Student: This site on Ferrous iron transport protein A, from Limisphaerales, mixes greasy side chains with arginines, an aspartate and polar backbone. How can an antibody Fv cover the former while satisfying the latter? Here are the sequences, each chain numbered sequentially.

Target: MRKKSHSVVRDLKECPHPDVCPLAHCLAGTSARIKRLSVTPDVAERLREMGVFEEQEVRLVLQGNNIICKVCNARVGISKRLAEHILVKPVNGAAKATD

Starting Fv: VH: DVQLQESGPSLVKPSQTLSLTCSVTGDSIELDFWSWIRKFPGNRLEYMGYVFKEDNTYYNPSLKSRISITRDTSKNQYYLDLNSVTTEDTATYYCANLMLEYWGQGTLVTVSA VL: DIVLTQSPATLSVTPGNSVSLSCRASQSISDVLHWYQQKSHESPRLLIKYASERASGIPSRFRGRGRGTRFRLSINSVETEDFGMYFCQQSNSSNLTFGGGTKLEIK

This is the structural model for those sequences.
């Protein structure tokens, strides 16, 4: 699967680390690139089979008790608890306005 | 907040099947992995396995010929079945989410004649 | 399987003093080691994830460190509510394993 090396859409919020933060903390409408699946190897394989894998870009569609992401042309749902263990990097080139 | 509670018999005879239920409240079980763990006398903890959607499971290799973990999203419950038990299966059984952040209170199951 | 060896088995301490608990892995597990507290008649409570990250609501007197095969949990100025069992647990392999535990008891 080919991935864009550059994607820029929106900021992630409440990121505890400058480089990565949990998918669960992203706002709906943000886009992010998956950097680490901090789960067991077997669970990581289950997530990869769903299209949730390292360097994949996702867009959050819905944020609540469950997280709905758009991955390519499909929607993927996972619990917010599980999304706490999927580390992402915001995909954005939008600087704050130079107001 | 998710809450988990184990239920089932506290006494099971050798060679029978141990069957436990985990009732989950406060959130749906549909989109998460759900685990069983047990603690033997003497404080040894053993991860037993998980269940996910579409009957995806993982079982501890030491148990996989005897264990079945299933779920029923309409009841928001998931289940442990452990076949052919012996006295060595006497333990406190816990349900928990995959990353072991939320645990049930635990239920002691004694296997004896 | 990855074997986690905790030491000491029992640690007696006067409240107010500090302690350090060890967990050693039989092979490298990077930082994928977690610490739990379990008091009598309670379920385990997650304290530290990924060697050094405190779980939500965990007091700052609990600190974890380590990488590879050697890990430690430190408790600065032990309080009376800290007595109980402490377990390390790894999730670097699909077959999750726990250490044998350290009992922290009042001296």

Tutor: That takes matching both shape and charge. Every structure and binding outcome here is a prediction from modelling, not a measurement. Each design is compared with the parent, the best so far.

Student: What about heavy D32E with N56H? D32 hydrogen-bonds to target S79 and forms a salt bridge with R81, while N56 touches target R46.

Tutor: The pair is predicted to be neutral, so the parent stays. E32 keeps the same partners, and H56 adds hydrogen bonds to target D42 and R46. These may only repay the cost of shedding water.

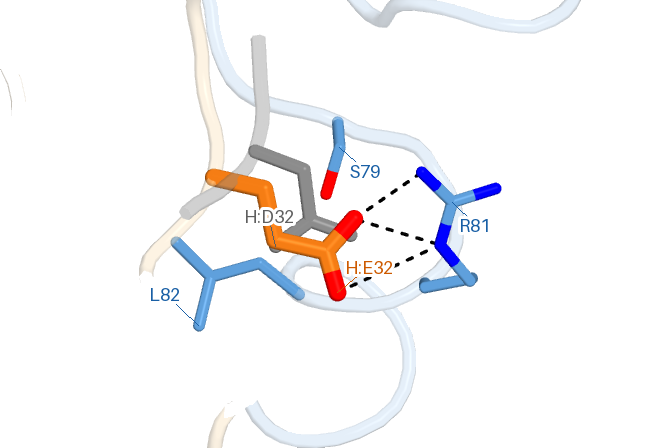
Heavy D32E near target S79, R81 and L82, with old side chains gray, new ones orange and target residues blue. Only one of the repeated predictions is pictured each time, with dashes for its possible hydrogen bonds; the discussion ignores those that don't recur across predictions.

Student: And heavy L31F with F33L? L31 lies against target N66, G77 and I78, backbone-bonded to S79. F33 covers target V43, R46 and L82.

Tutor: Predicted binding is much weaker, with no reliable pose. Phenylalanine may crowd one spot, or leucine underfill the other.

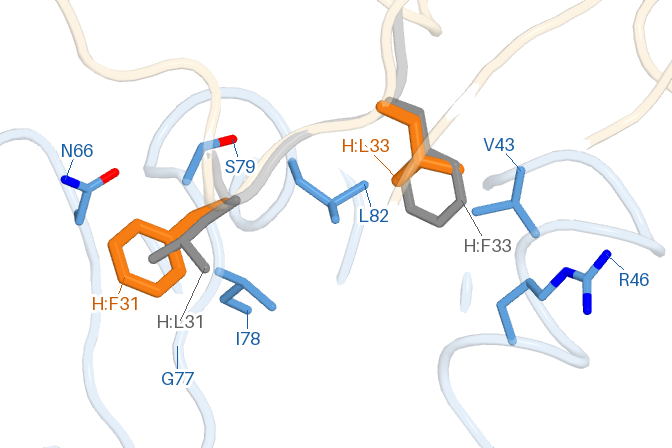
Heavy L31F and F33L with target V43, R46, N66, G77, I78, S79 and L82.

Student: Heavy W34 rests on target R81, and heavy Y50 touches target V43 and hydrogen-bonds to D42. What do W34V and Y50D do?

Tutor: The calculation strongly disfavors them and settles on no clear arrangement. Both remove aromatic surface, and D50 would probably face the like charge of target D42.

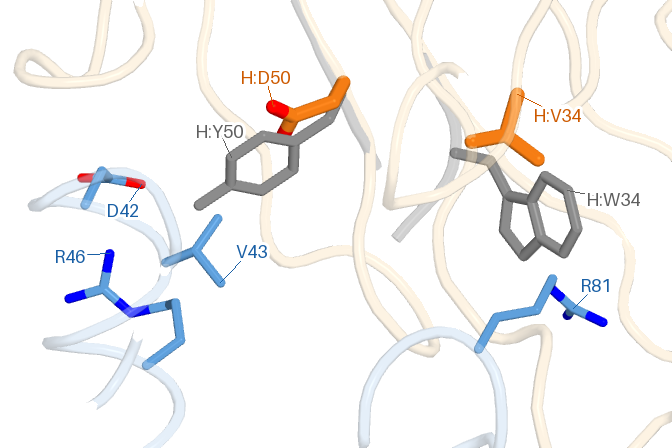
Heavy Y50D and W34V, laid onto the parent's pose, with target D42, V43, R46 and R81.

Student: What about heavy F33E alone, replacing the ring against target V43, R46 and L82?

Tutor: It is predicted to be highly deleterious, leaving the pose uncertain. Although arginine is nearby, burying a carboxylate against valine and leucine is probably too costly.

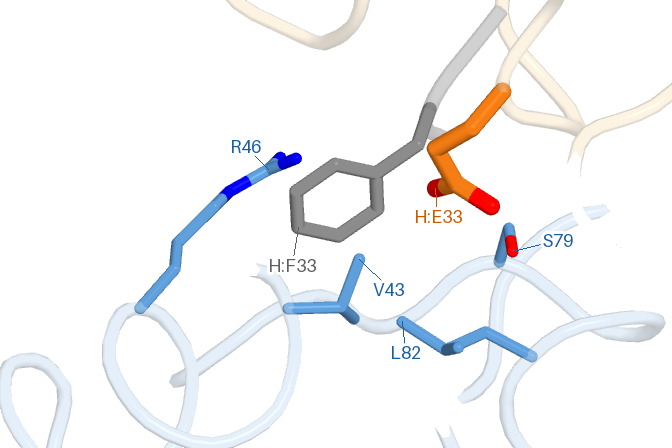
Heavy F33E with target V43, R46, S79 and L82.

Student: Suppose heavy F33R replaces that ring, while heavy D32Y replaces the partner of target S79 and R81?

Tutor: Predicted binding falls sharply, and no dependable complex emerges. Arginine would bring charge to a greasy patch beside target R46, and tyrosine removes a small polar partner. Either could be responsible.

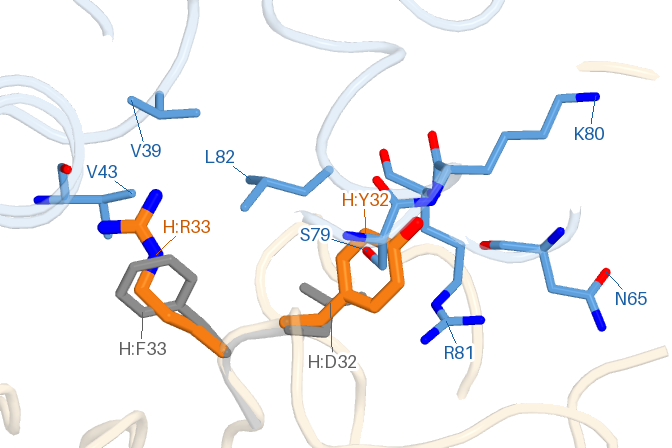
Heavy D32Y and F33R, laid onto the parent's pose, with target V39, V43, N65, S79, K80, R81 and L82.

Student: How about heavy F52W and Y102L? F52 touches target M50, and Y102 touches target R81.

Tutor: Together they are predicted to be beneficial, and this becomes the parent. W52 lies against target R46, while L102 still meets R81. Heavy D27 and D32 lose their salt bridges to target R81, so those appear dispensable. A broad ring against arginine may help, but neither edit is isolated.

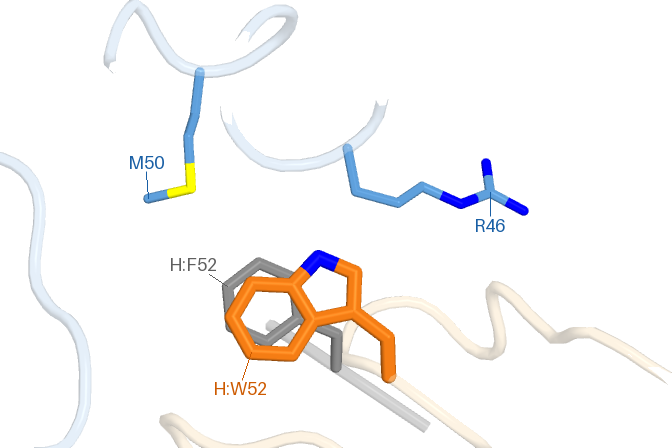
Heavy F52W with target R46 and M50.

Student: What happens with heavy Y50N and T57F? Y50 meets target D42 and V43, and the T57 backbone hydrogen-bonds to target R46.

Tutor: Predicted binding is weaker. N50 hydrogen-bonds to target D42 and R46, and F57 keeps the backbone bond. Losing the cover over target V43 without gaining a charge pair may be the cost, though F57 could contribute.

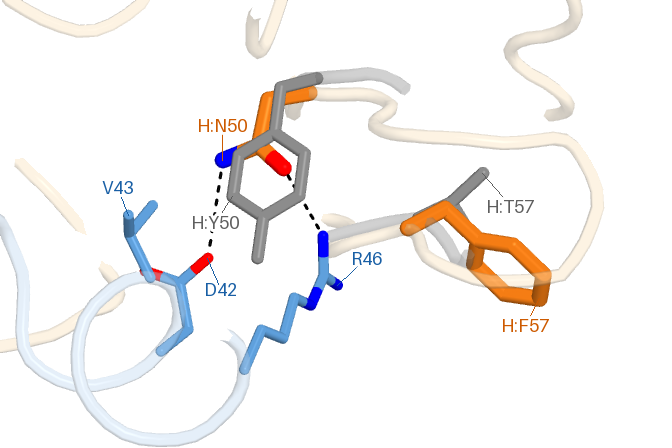
Heavy Y50N and T57F with target D42, V43 and R46.

Student: And heavy Y50R, replacing that same partner of target D42 and V43?

Tutor: The calculation favors it, making it the new parent. R50 forms a salt bridge with target D42 and both touches and hydrogen-bonds to T40. Nearby, heavy W52 gains target M50 and light S94 adds a bond to target D42, while heavy F33 leaves target R46. Complementary charge with a close fit probably explains the gain.

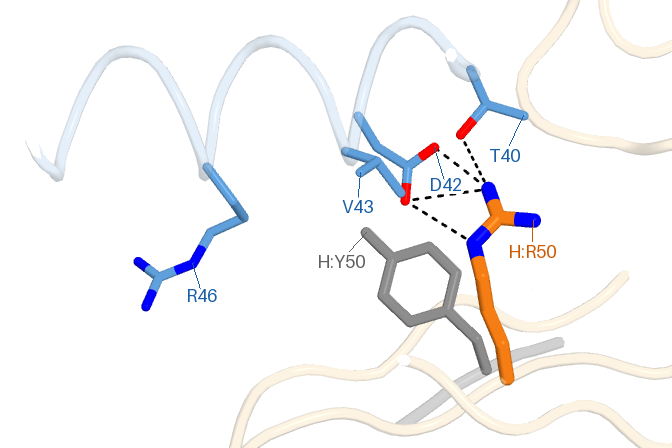
Heavy Y50R with target T40, D42, V43 and R46.

Student: Heavy K53 has no consistent target contact in this parent. What does K53Q do?

Tutor: It is predicted to be strongly deleterious. Q53 only grazes target G77, and the contacts don't explain the loss.

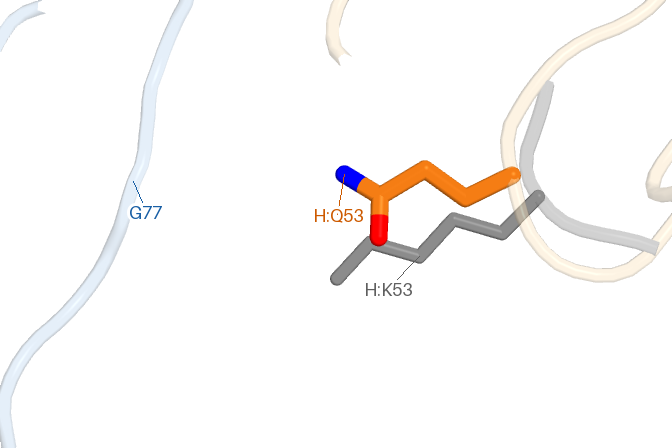
Heavy K53Q with target G77.

Student: Heavy D32 still touches and hydrogen-bonds to target S79. What about D32L?

Tutor: Predicted binding is far weaker, without a trustworthy pose. Leucine's side chain cannot accept a hydrogen bond. Since glutamate is tolerated in an earlier pair, this position probably needs a suitably sized polar acceptor.

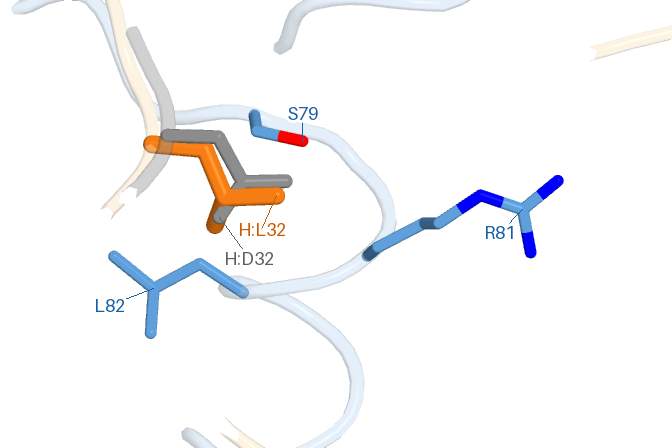
Heavy D32L with target S79, R81 and L82.

Student: How does heavy R50K fare, given that R50 engages target T40 and D42?

Tutor: It is disfavored by the calculation. K50 keeps the salt bridge and hydrogen bond but loses the close packing against target T40, and heavy E101 loses its bond to target H85. Arginine's flat, broad tip seems to offer more than charge.

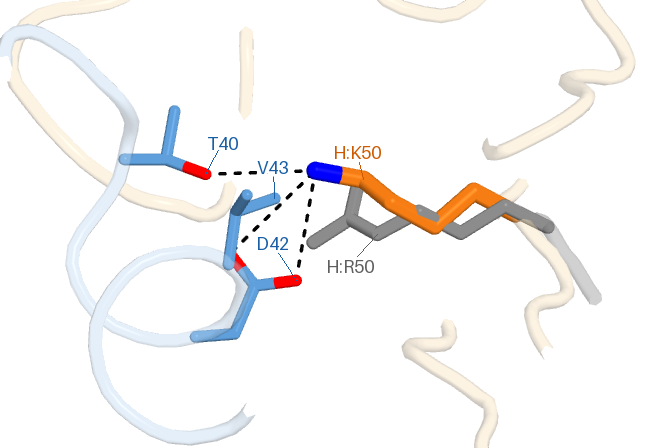
Heavy R50K with target T40, D42 and V43.

Student: And heavy L31Y with R50S? L31 lies along target N66 and G77 to S79, while R50 holds target T40 and D42.

Tutor: The calculation heavily disfavors the pair and finds no convincing placement. Serine cannot supply the salt bridge, and tyrosine may be too bulky against the strand.

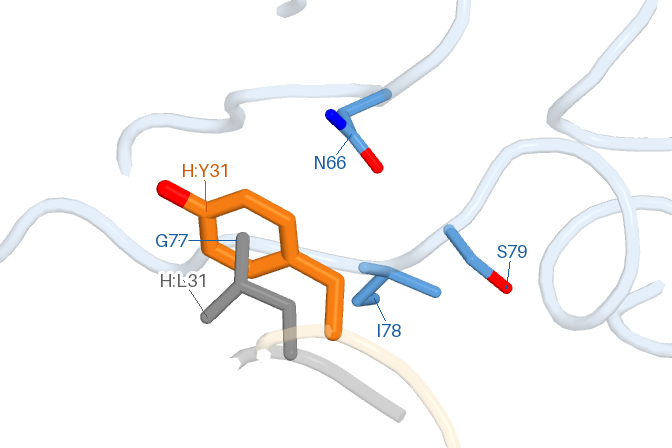
Heavy L31Y with target N66, G77, I78 and S79.

Student: Light S91 just brushes target V39 and T40. What about S91K?

Tutor: That edit is predicted to be deleterious. K91 only skims target T40, and heavy L31 loses packing against target S79. The new charge may pay to enter the interface without finding a partner.

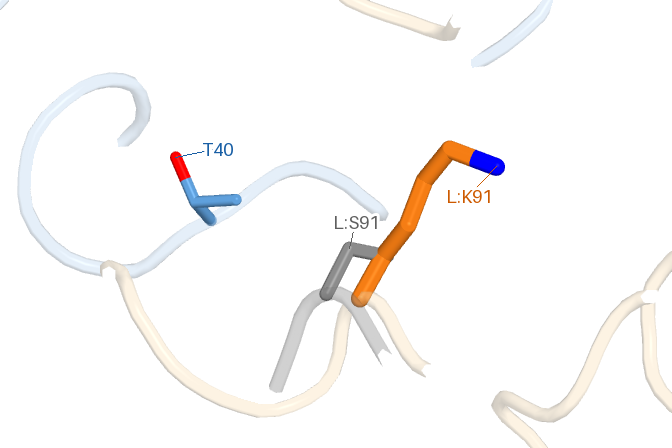
Light S91K with target T40.

Student: What about light E53Q with S94Y? E53 has no lasting target contact, while S94 hydrogen-bonds to target D42, including its backbone.

Tutor: Predicted binding is much weaker. Q53 still has no regular partner, and Y94 lies against target P41 and D42 without the hydrogen bonds. Their loss is a plausible cause, though E53Q also changes the charge.

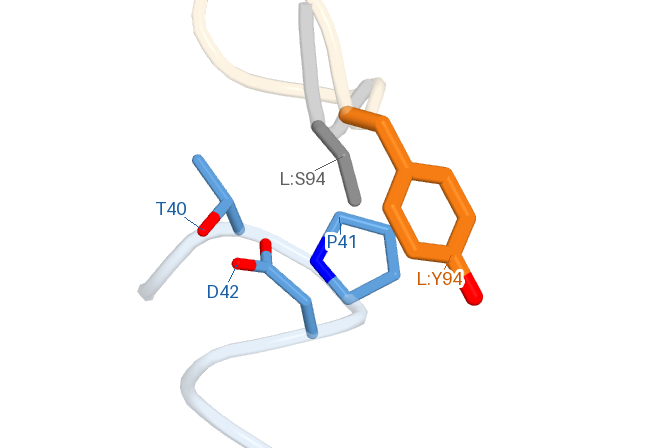
Light S94Y with target T40, P41 and D42.

Student: Heavy L102 rests against target R81, and light L96 hardly reaches target T40. How do heavy L102K and light L96I fare?

Tutor: They are predicted to be severely deleterious. I96 sits closer against target T40, but K102 makes only slight contact with target R81. Repulsion between those positive charges may outweigh any improved packing.

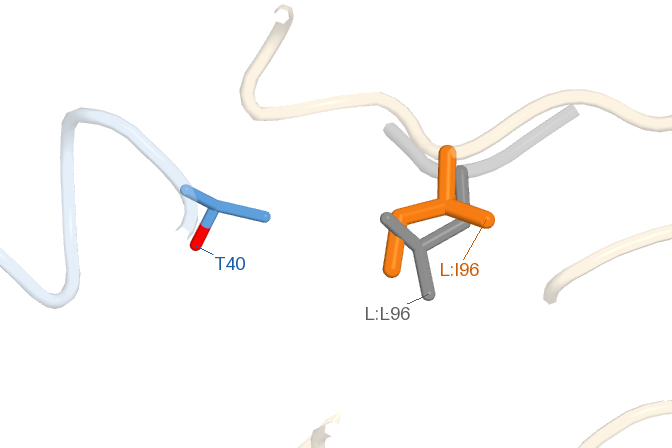
Light L96I with target T40.

Student: And light V32R with A55E? V32 grazes target R36, and A55 has no persistent target contact.

Tutor: Predicted binding is stronger, so both edits enter the parent. R32 hydrogen-bonds to the backbone of target L37, despite approaching the like charge of R36. E55 remains without a steady partner. The new bond may help, but an indirect effect of E55 is possible.

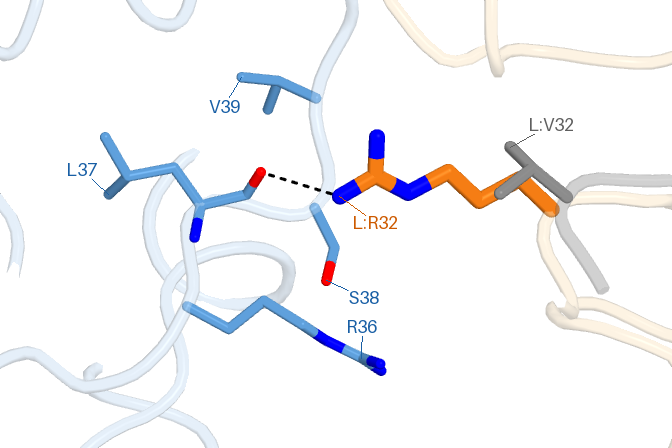
Light V32R with target R36, L37, S38 and V39.

Student: What about heavy W52F with light N92Q? W52 covers target R46 and M50, and N92 lightly touches target P41.

Tutor: The calculation sees essentially no difference, and the parent stays. F52 and Q92 keep the same partners. Heavy E54 gains a salt bridge with target R46, while light R32 loses both its bond to target L37 and its closeness to R36. These shifts may cancel, and either ring seems acceptable at heavy 52.

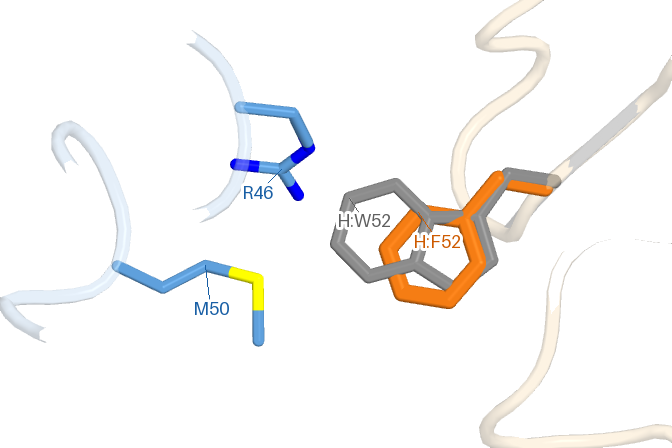
Heavy W52F with target R46 and M50.

Student: Which design is best overall?

Tutor: The one carrying heavy Y50R, F52W and Y102L with light V32R and A55E. Its predicted binding is far stronger than the starting Fv's, and its interface is modelled with confidence.

Final Fv: VH: DVQLQESGPSLVKPSQTLSLTCSVTGDSIELDFWSWIRKFPGNRLEYMGRVWKEDNTYYNPSLKSRISITRDTSKNQYYLDLNSVTTEDTATYYCANLMLELWGQGTLVTVSA VL: DIVLTQSPATLSVTPGNSVSLSCRASQSISDRLHWYQQKSHESPRLLIKYASERESGIPSRFRGRGRGTRFRLSINSVETEDFGMYFCQQSNSSNLTFGGGTKLEIK

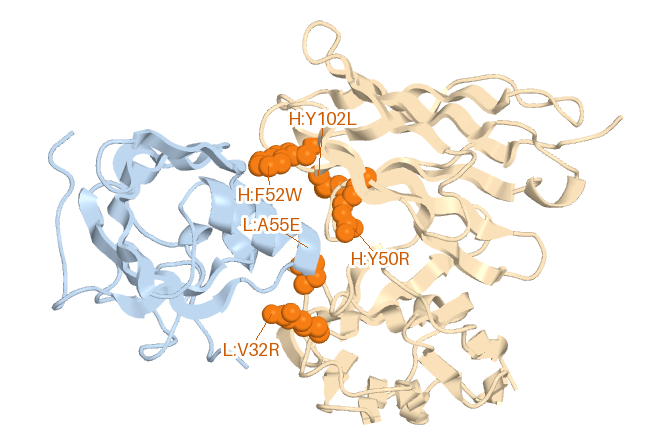
The whole final complex, with the target pale blue, the binder pale orange and side chains that differ from the start as orange spheres.

Student: So what does this target want from a binder?

Tutor: The predictions favor a hydrophobic center with well-matched polar partners around it. Heavy F33 covers target V43, R46 and L82, and an aromatic ring at heavy 52 covers target R46 and M50. Target T40 and D42 prefer arginine at heavy 50, with the small hydroxyl of light S94 also bonding to D42. The strand around target S79 suits leucine at heavy 31 and an acidic acceptor at heavy 32.

At the edges, heavy L102 meets target R81, heavy M99 and E101 meet target H85, and light R32 and Y50 reach the backbone of target L37 and S38, although their separate contributions are unresolved.

The predictions argue against charge at heavy 33, leucine at heavy 32, lysine at heavy 50 or light 91, and glutamine in place of heavy K53. Aromatics at heavy 31 or light 94 and lysine at heavy 102 are also suspect, though they appear only alongside other edits.